User: What is the target, and where is the site? Here are the sequences.

Target: MTREEWKEKVERAVETHHDGSPDVFLYSLFDFSFDYDVEAEEVRLQAPVSELMYNPVGFIHGGVITYIADTCMGHLCAAFNERPSVSLELKTQFLRTAKSGSLHARAYFLKKGKGVQYVECTIENDKGELLSKISGTFYTLQEGS

Starting minibinder, 79 residues: GKIVLRVDKRKLRNPVKLLRVLLRLGMREEREKARRAFSKKGSRNPYVYVEGSEELARRAMEEMRAAGVEVEVDERASR

A model of the two together, with the target as the first chain:
């Protein structure tokens, strides 16, 4: 991207963030869209691939993949748990690289316990090919913790 | 007449409690509208609108409030 294109992207993110949804700047900068499926008990997160996400070689950084998955799983827990939860552990399997198109994350419970939730998130490309699979362990916050 | 309710997205971190109320009351079109409004990136309007008959809107407002969702009647849009 050119210097001017970078500036425009950041300016657009600032405008979007201040419109009151979402309230996290990185969601605006990465152009995240969230979809909540109450019947399936799933959260989906869509993000267009951009150069902001690249590692030095020009593929999506593994840390960005993990961030997207953690965000999607965190939204799942926040939406469907009775109490707040935090991630204790994330394990990411990187199965296929990507450098263009969009990322489609989908988070769902493997086991929704009262104290601990086991969550899975898949990330696919526009063709439905699996890019990464992430498992997460989430811990329900105790009163007074 | 119809009543229009509004929910401030800035006070509701995600729409699930709202969507569950609309699902339970059979307000399928309003549920999909709300789902899409929460999916839209960069929306300038901080409100999600829910429209229904006087009885259904009152029921929805009661259930939303019981679920902890702040909701108001939009007096200008309710006619």
């Amino acid at each position: 991207m050119t210097r001017e294109e970078w500036k425009e992207k950041v300016e657009r993110a600032v405008e979007t963030h201040h419109d009151g949804s979402p309230d996290v700047f990185l969601y605006s900068l990465f152009d995240f869209s969230f979809d909540y499926d109450v019947e399936a008990e799933e959260v989906r997160l869509q993000a267009p691939v951009s150069e902001l996400m690249y590692n030095p070689v020009g593929f999506i950084h593994g840390g960005v993949i993990t961030y997207i998955a953690d965000t999607c799983m965190g939204h799942l827990c926040a939406a469907f748990n009775e109490r707040p939860s935090v991630s204790l552990e994330l394990k990411t399997q990187f199965l296929r690289t990507a450098k263009s198109g969009s990322l489609h994350a989908r988070a769902y419970f493997l086991k929704k316990g009262k104290g601990v939730q086991y969550v899975e998130c898949t990330i696919e490309n526009d063709k439905g090919e699996l890019l990464s699979k992430i498992s997460g362990t989430f811990y329900t916050l105790q009163e007074g913790s | 007449g119809k009543i229009v309710l509004r929910v401030d997205k800035r006070k509701l971190r995600n729409p699930v409690k709202l969507l569950r109320v609309l699902l339970r009351l059979g307000m399928r079109e309003e549920r999909e509208k709300a789902r899409r409004a929460f999916s839209k990136k960069g929306s300038r309007n901080p409100y999600v609108y829910v429209e229904g008959s006087e009885e259904l809107a009152r029921r929805a407002m009661e259930e939303m409030r019981a679920a902890g969702v702040e909701v108001e009647v939009d007096e200008r849009a309710s006619r």

Advisor: The target is a PaaI family thioesterase from Bacillaceae. Its site includes a strand from Ser33 to Tyr36, hydrophobic Val38, Ala79 and Phe80, acidic Asp31, Asp35 and Glu39, and a stretch from Glu15 to Tyr27. The binder's first helix covers the hydrophobic residues, while its second helix and following loop supply salt bridges. All structures and outcomes here are computed, so they forecast binding without measuring it.

User: What does p.Leu19Phe + p.Gly42Tyr do to the binder?

Advisor: The predicted effect is neutral. In the first helix, Phe19 trades leucine's contact with target Val38 for target Tyr36 and Ala79. Loop residue 42, previously without a steady partner, hydrogen-bonds to target Glu39. The binder sits differently for no net gain, so the starting design remains the current lead.

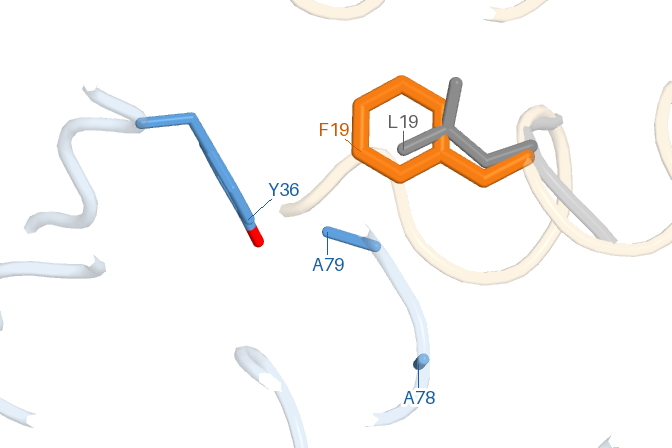
p.Leu19Phe near target Tyr36 and Ala79, with the old binder laid onto the new pose, the old side chain gray, the new one orange and target residues blue. Throughout, dashed lines are the polar contacts of just the one model drawn; the description keeps to bonds found in a majority of the models.

User: And p.Pro15Tyr + p.Lys41Asp?

Advisor: This mutant is expected to reduce affinity, and it cannot be placed reliably. Binder Pro15 rests against target Tyr36 in the lead, and Lys41 pairs with target Asp31. Aspartate would turn that attraction into repulsion, though the bulkier residue 15 may also contribute.

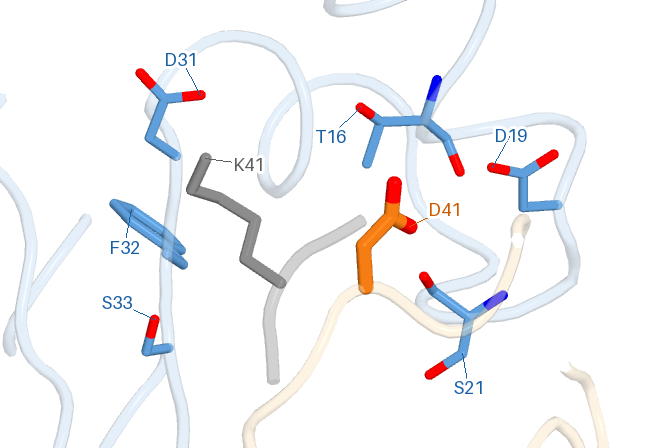
p.Lys41Asp near target Asp19 and Asp31, overlaid on the earlier pose.

User: How about p.Lys9Ala + p.Asn14Asp + p.Arg35Lys + p.Ser39Arg?

Advisor: The predicted effect is negative, with no dependable pose. Binder Lys9 has no steady contact to lose, and Lys35 keeps the charge facing target Asp35. Likelier causes are a new charge at binder position 14, against target Ala79, or a long arginine where Ser39 skims the target's strand.

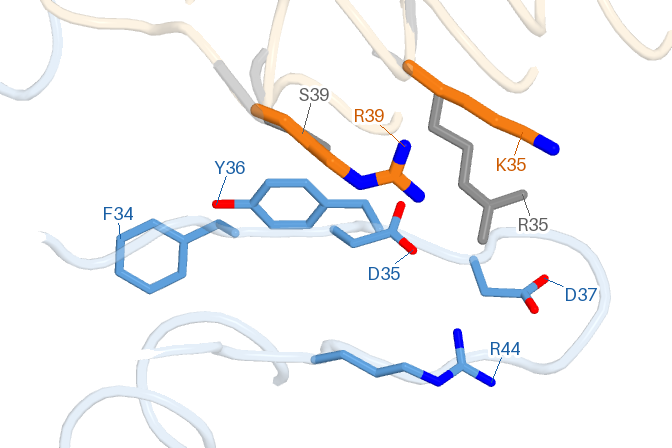
p.Ser39Arg and p.Arg35Lys near target Phe34 and Asp35, overlaid on the earlier pose.

User: What about p.Arg35Trp + p.Phe38Leu, in the second helix?

Advisor: Affinity is expected to fall, and the pose becomes uncertain. Tryptophan cannot reproduce the salt bridge from binder Arg35 to target Asp35. That seems the more probable cost, since binder Phe38 only grazes target Phe34.

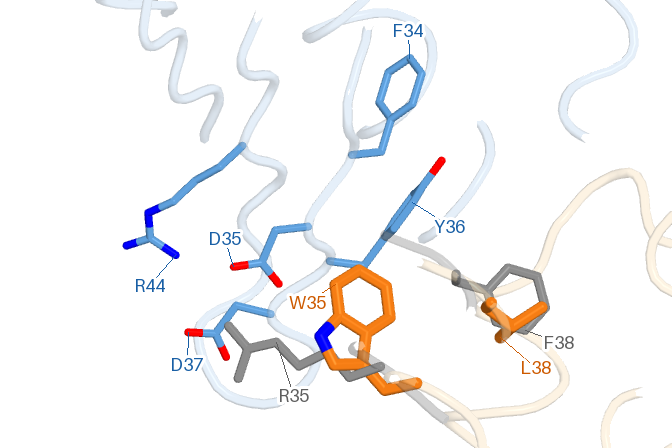
p.Arg35Trp and p.Phe38Leu near target Phe34, Asp35 and Tyr36.

User: And p.Val4Arg + p.Arg35Lys + p.Phe38Leu + p.Lys41Tyr?

Advisor: This mutant is expected to enhance affinity greatly and becomes the current lead. The pose shifts, and binder Tyr41 nestles among target Pro22, Asp23, Tyr27, Phe34, Tyr36 and His75, hydrogen-bonding to Tyr36. A ring suits those largely aromatic surroundings. Binder Lys40 takes over the salt bridge to target Asp31, while Lys35 keeps the one to target Asp35 without arginine's close approach to target Arg44. Binder Leu38 makes only light contact and Arg4 nothing steady. Tyr41 is the most visible change, but no replacement is isolated.

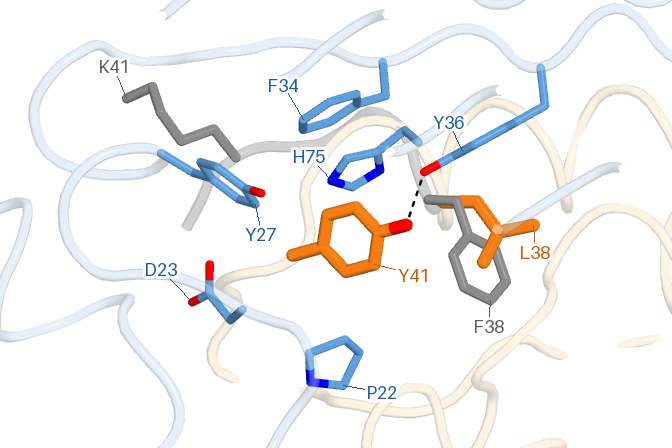
p.Lys41Tyr and p.Phe38Leu near target Tyr27, Phe34, Tyr36 and His75, with the old binder laid onto the new pose.

User: What does p.Leu12Met + p.Leu19Phe do to that lead?

Advisor: The predicted effect is strongly negative. Binder residue 12 loses a faint contact with target Pro22, and Phe19 again leaves target Val38 for Tyr36 and Ala79. Both Phe19 mutants change pose, which may cost more when the existing fit is better.

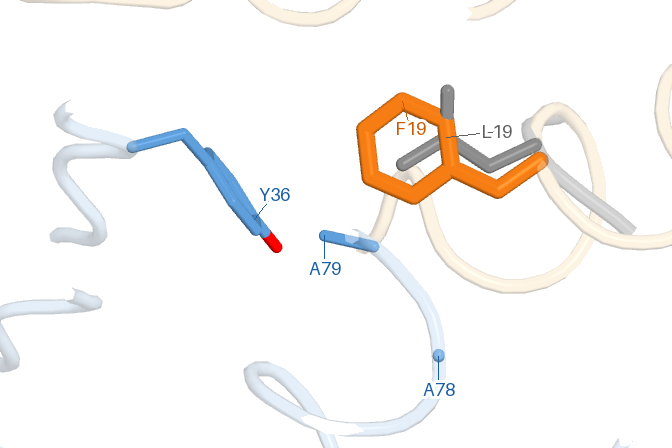
p.Leu19Phe near target Tyr36, Ala78 and Ala79, with the old binder laid onto the new pose.

User: And p.Leu23His + p.Tyr41Ala?

Advisor: A large drop in affinity is expected. Binder His23 loses leucine's packing against target Glu39, and Ala41 reaches only Tyr27 of the target cluster. Binder Arg20 also lets go of target Val38, and Lys40 of target Phe32. Both the helix and the loop lose contacts, so either replacement could be responsible.

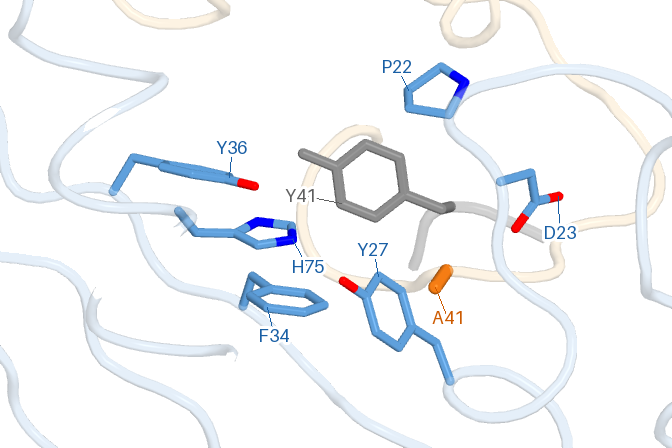
p.Tyr41Ala among target Tyr27, Phe34, Tyr36 and His75.

User: What about p.Leu23Arg + p.Ser39Glu?

Advisor: This is expected to reduce affinity sharply, and no reliable pose emerges. Arg23 puts a charge in place of the leucine packed on target Glu39. Binder Ser39 forms a backbone-to-backbone hydrogen bond with target Phe34, and a larger, acidic side chain near target Asp35 may hinder that close approach.

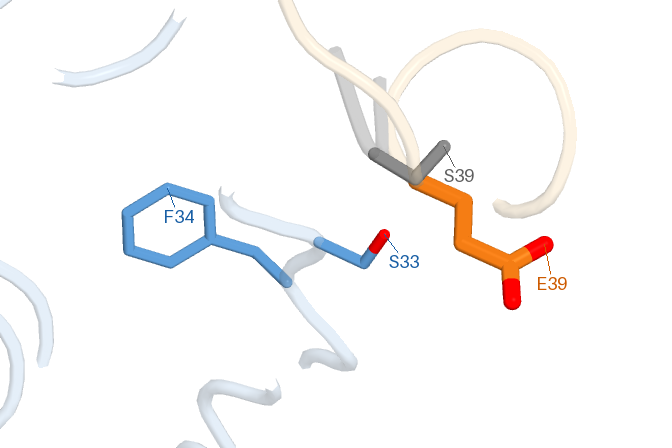
p.Ser39Glu beside target Ser33 and Phe34.

User: How does p.Arg31Glu + p.Ser43Gln fare?

Advisor: The predicted effect is positive, and it becomes the current lead. Binder Glu31 gives up the salt bridge to target Glu39, but binder Arg28 takes it over. Binder Leu23 gains packing on target Val38, and Leu38 on target Tyr36. Gln43, however, loses serine's backbone hydrogen bonds to target Thr16 and His18. With gains and losses mixed, the contacts explain the result only partly.

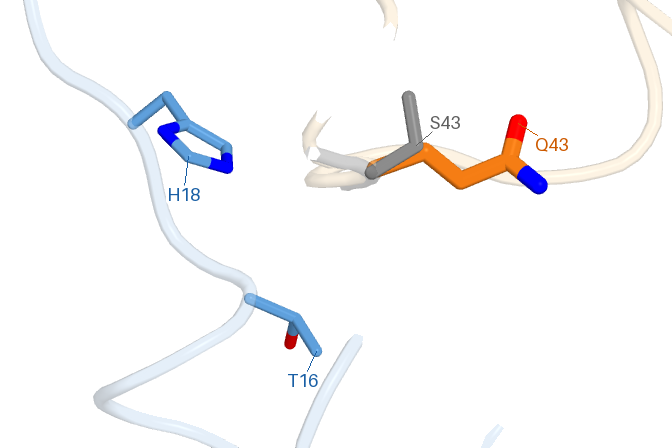
p.Ser43Gln beside target Thr16 and His18.

User: And p.Asn14Met + p.Lys35Asn + p.Leu38Val + p.Gly42Gln?

Advisor: The predicted effect is large and negative. Binder Met14 packs on target Asn81 and Glu82, Val38 still meets target Tyr36, and Gln42 swaps glycine's backbone bond to target Asp23 for a hydrogen bond to Asp31. But Asn35 offers target Asp35 only a neutral hydrogen bond, binder Lys40 loses target Asp31, and Ser39 loses its backbone pairing. The new contacts apparently cannot make up for these anchors.

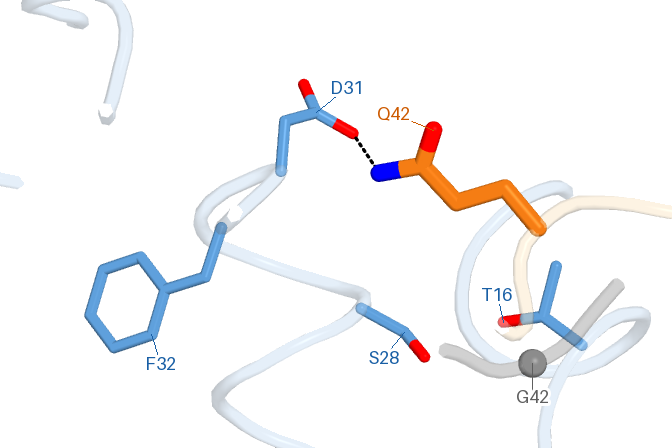
p.Gly42Gln near target Thr16 and Asp31, with the old binder laid onto the new pose.

User: What about p.Leu19Ile + p.Arg20Gln?

Advisor: It is expected to reduce affinity. Both new side chains still lie against target Val38. Elsewhere, binder Leu38 loses target Tyr36 while Val16 gains it, so the contacts give no clear reason. Isoleucine's branching may suit the first helix less well.

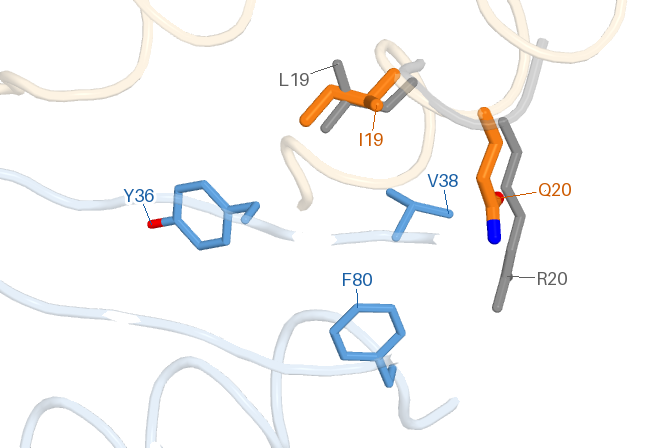
p.Leu19Ile and p.Arg20Gln near target Tyr36, Val38 and Phe80.

User: And p.Asn14Lys + p.Ser39Asn?

Advisor: Expected affinity falls steeply. Binder Lys14 turns a light contact into hydrogen bonds with the backbone of target Ala78 and Asn81, and Asn39 keeps the backbone bond to target Phe34. However, binder Lys17 loses its salt bridge to target Glu82, and Lys40 its bond to the backbone of target Asp31. The larger side chains may unsettle their neighbours.

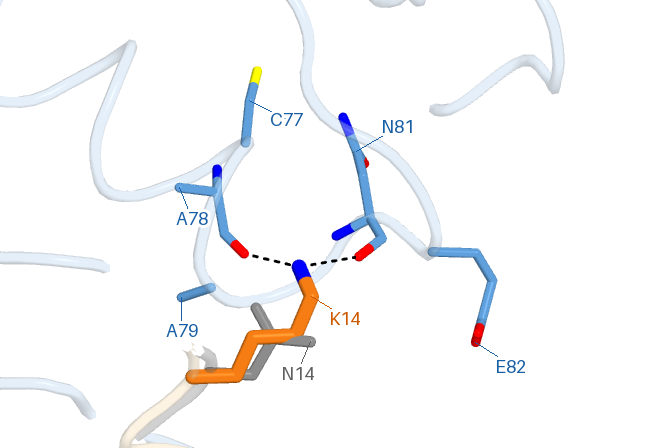
p.Asn14Lys near target Ala78, Asn81 and Glu82.

User: What does p.Tyr41Phe + p.Gln43Ser do?

Advisor: Affinity is expected to stay about level, and the current lead stays. Binder Phe41 fills the same target cluster without the hydrogen bond to Tyr36, and Ser43 restores backbone bonds to target Thr16 and His18. The hydroxyl looks dispensable, unless serine is offsetting its loss.

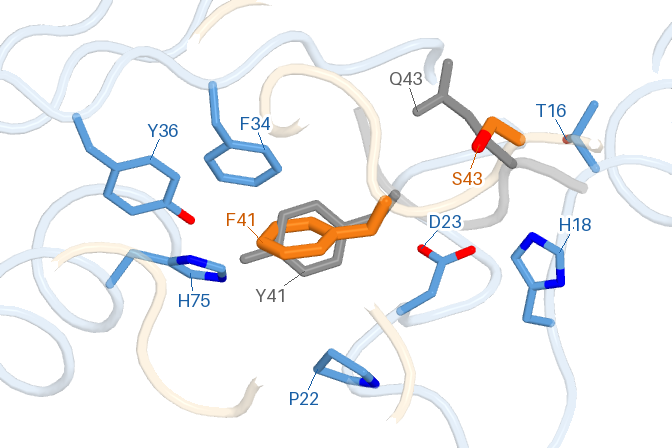
p.Tyr41Phe and p.Gln43Ser near target Thr16, His18, Phe34 and Tyr36.

User: How about p.Gln43Tyr + p.Arg44Met?

Advisor: The predicted effect is negative. Binder Tyr43, like glutamine, only brushes target Thr16 and His18, now with Asp19 too. Met44 packs on target Thr16 in place of His18. Removing a positive charge near target Glu15 and Asp19 is a plausible cost.

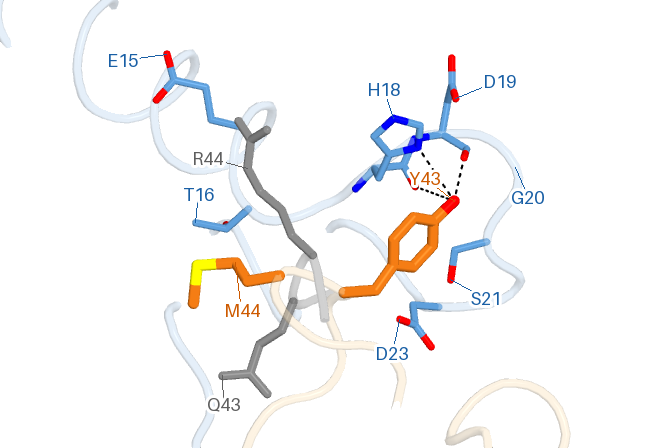
p.Gln43Tyr and p.Arg44Met near target Glu15, Thr16, His18 and Asp19.

User: And p.Tyr41Ala + p.Gln43Ser?

Advisor: The predicted effect is roughly neutral, leaving the lead unchanged. Binder Ala41 retains only target Tyr27, but Ser43 regains its backbone bonds and binder Arg44 forms a salt bridge with target Glu15, which may compensate. The ring is therefore not essential here, and His23 may account for much of the earlier Ala41 mutant's loss.

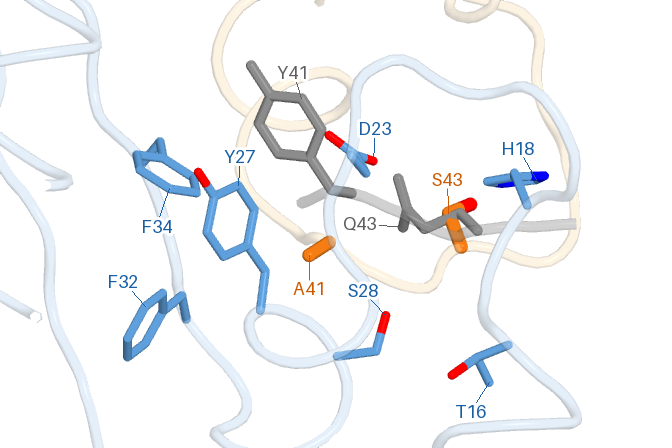
p.Tyr41Ala and p.Gln43Ser near target Thr16, His18, Tyr27 and Phe34.

User: What about p.Arg10Phe + p.Leu19Arg + p.Lys35Arg + p.Arg44Gln?

Advisor: This mutant is expected to reduce affinity. Binder Phe10 turns a faint contact into packing on target His18, Pro22 and Asp23, and Arg35 keeps the bridge to target Asp35. But Arg19 abandons target Val38 for the backbone of Tyr36, and Gln44 leaves target His18. Binder Leu23 also loses target Val38, and Arg28 loses target Glu39, suggesting a looser hold around the first helix.

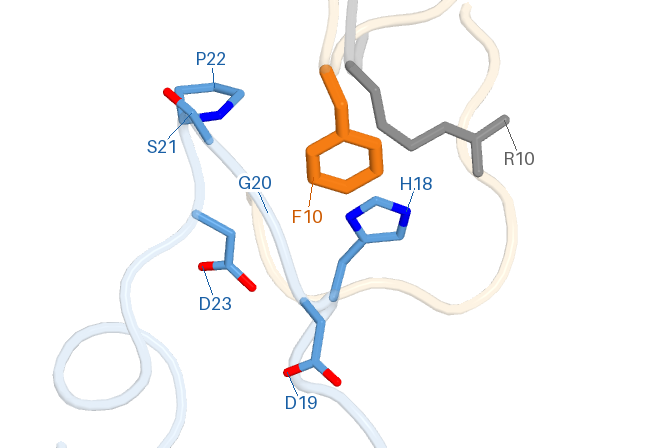
p.Arg10Phe near target His18, Pro22 and Asp23.

User: And p.Arg20Trp + p.Arg44Lys?

Advisor: The predicted effect is strongly negative, with no trustworthy pose. Binder Arg20 lies against target Val38, where a broad, rigid tryptophan may not fit. Lys44 keeps the charge of the arginine resting on target His18 and seems milder, but is not tested alone.

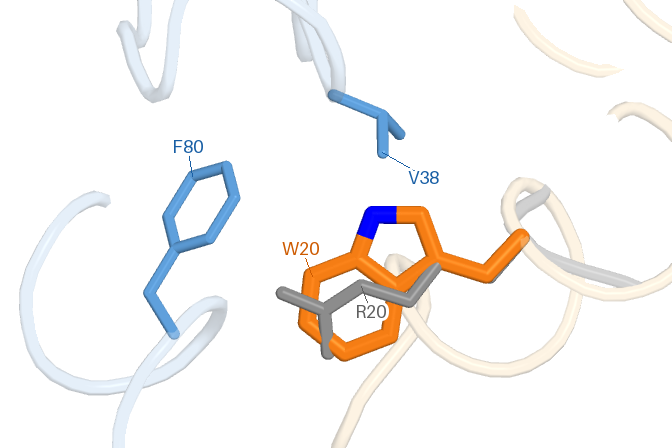
p.Arg20Trp near target Val38 and Phe80, overlaid on the earlier pose.

User: How does p.Gln43Ser + p.Tyr47Leu fare?

Advisor: It is expected to enhance affinity and becomes the current lead. Binder Ser43 recovers the backbone bonds to target Thr16 and His18, perhaps because a small residue lets the loop come closer. Binder Arg10, Val16 and Tyr41 gain packing on target His18, Tyr36 and Pro22, respectively. Position 47, in the binder's second strand, has no steady target contact either way, so any contribution is probably indirect.

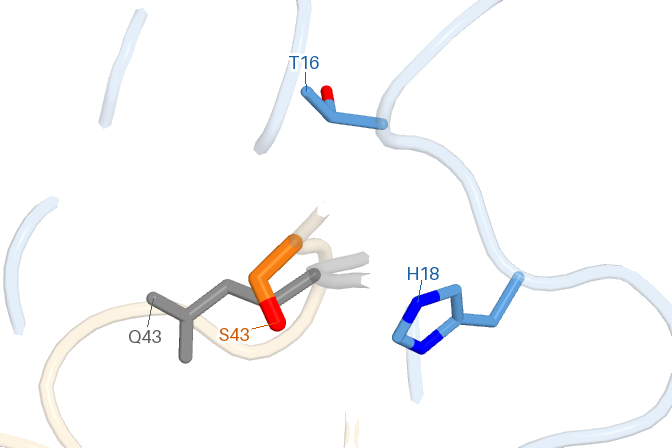
p.Gln43Ser beside target Thr16 and His18.

User: And p.Asn14Gly + p.Lys40Phe?

Advisor: A large reduction in affinity is expected. Binder Gly14 loses asparagine's packing and hydrogen bond at target Ala79. Phe40 loses lysine's salt bridge to target Asp31 and its hydrogen bonds to Asp31 and Ser33, which a nonpolar ring cannot supply. Binder Ser43 also lets go of target Thr16.

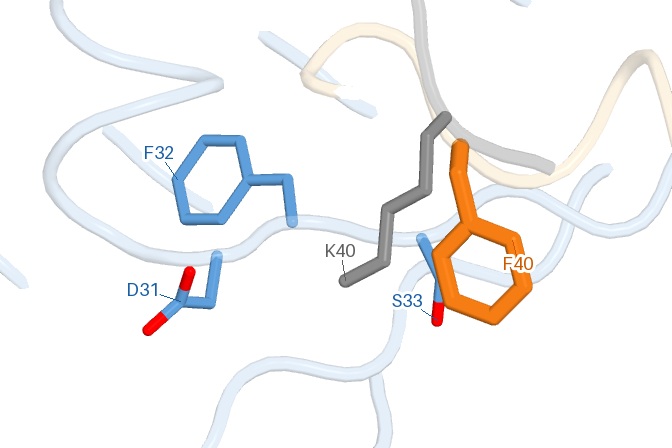
p.Lys40Phe near target Asp31, Phe32 and Ser33.

User: Which design is best overall?

Advisor: The current lead, carrying p.Val4Arg + p.Arg31Glu + p.Arg35Lys + p.Phe38Leu + p.Lys41Tyr + p.Tyr47Leu. It has a confidently modelled interface and is expected to bind far better than the start.

Its sequence is: GKIRLRVDKRKLRNPVKLLRVLLRLGMREEEEKAKRALSKYGSRNPLVYVEGSEELARRAMEEMRAAGVEVEVDERASR

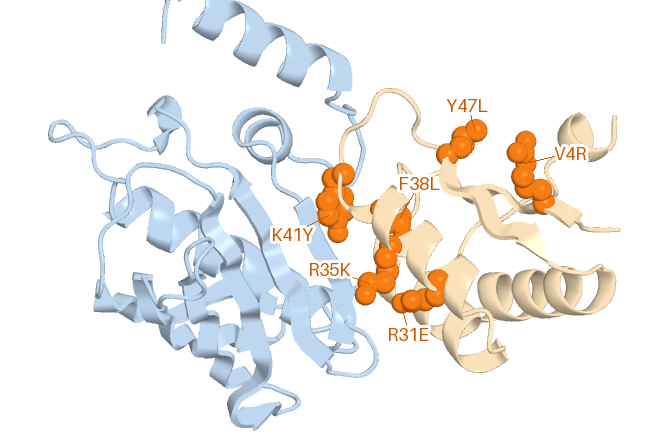
The final complex, with the target pale blue, the binder pale orange and side chains that differ from the start as orange spheres.

User: What does this target want from a binder?

Advisor: The predictions favor compact nonpolar side chains on the first helix. Binder Pro15, Val16, Leu19 and Leu23, helped by Arg20, cover target Tyr36, Val38, Ala79 and Phe80, while binder Asn14 hydrogen-bonds to the backbone of target Ala79.

They also favor positive charges facing the target's acids: binder Lys35 at Asp35, Lys40 at Asp31 and Arg44 at Glu15. Serines suit binder positions 39 and 43, whose backbones bond to target Phe34 and Thr16, respectively. Tyrosine or phenylalanine at binder position 41 fills the cluster around target Tyr27, Phe34 and His75, although alanine is tolerated in a mutant that also restores Ser43.

The predictions argue against bulky rings or new charges on the first helix's contact face, replacing binder Asn14, enlarging Ser39, and removing the positive charge at 35 or 40. Since every mutant combines replacements, these are trends, and no single residue's share is established.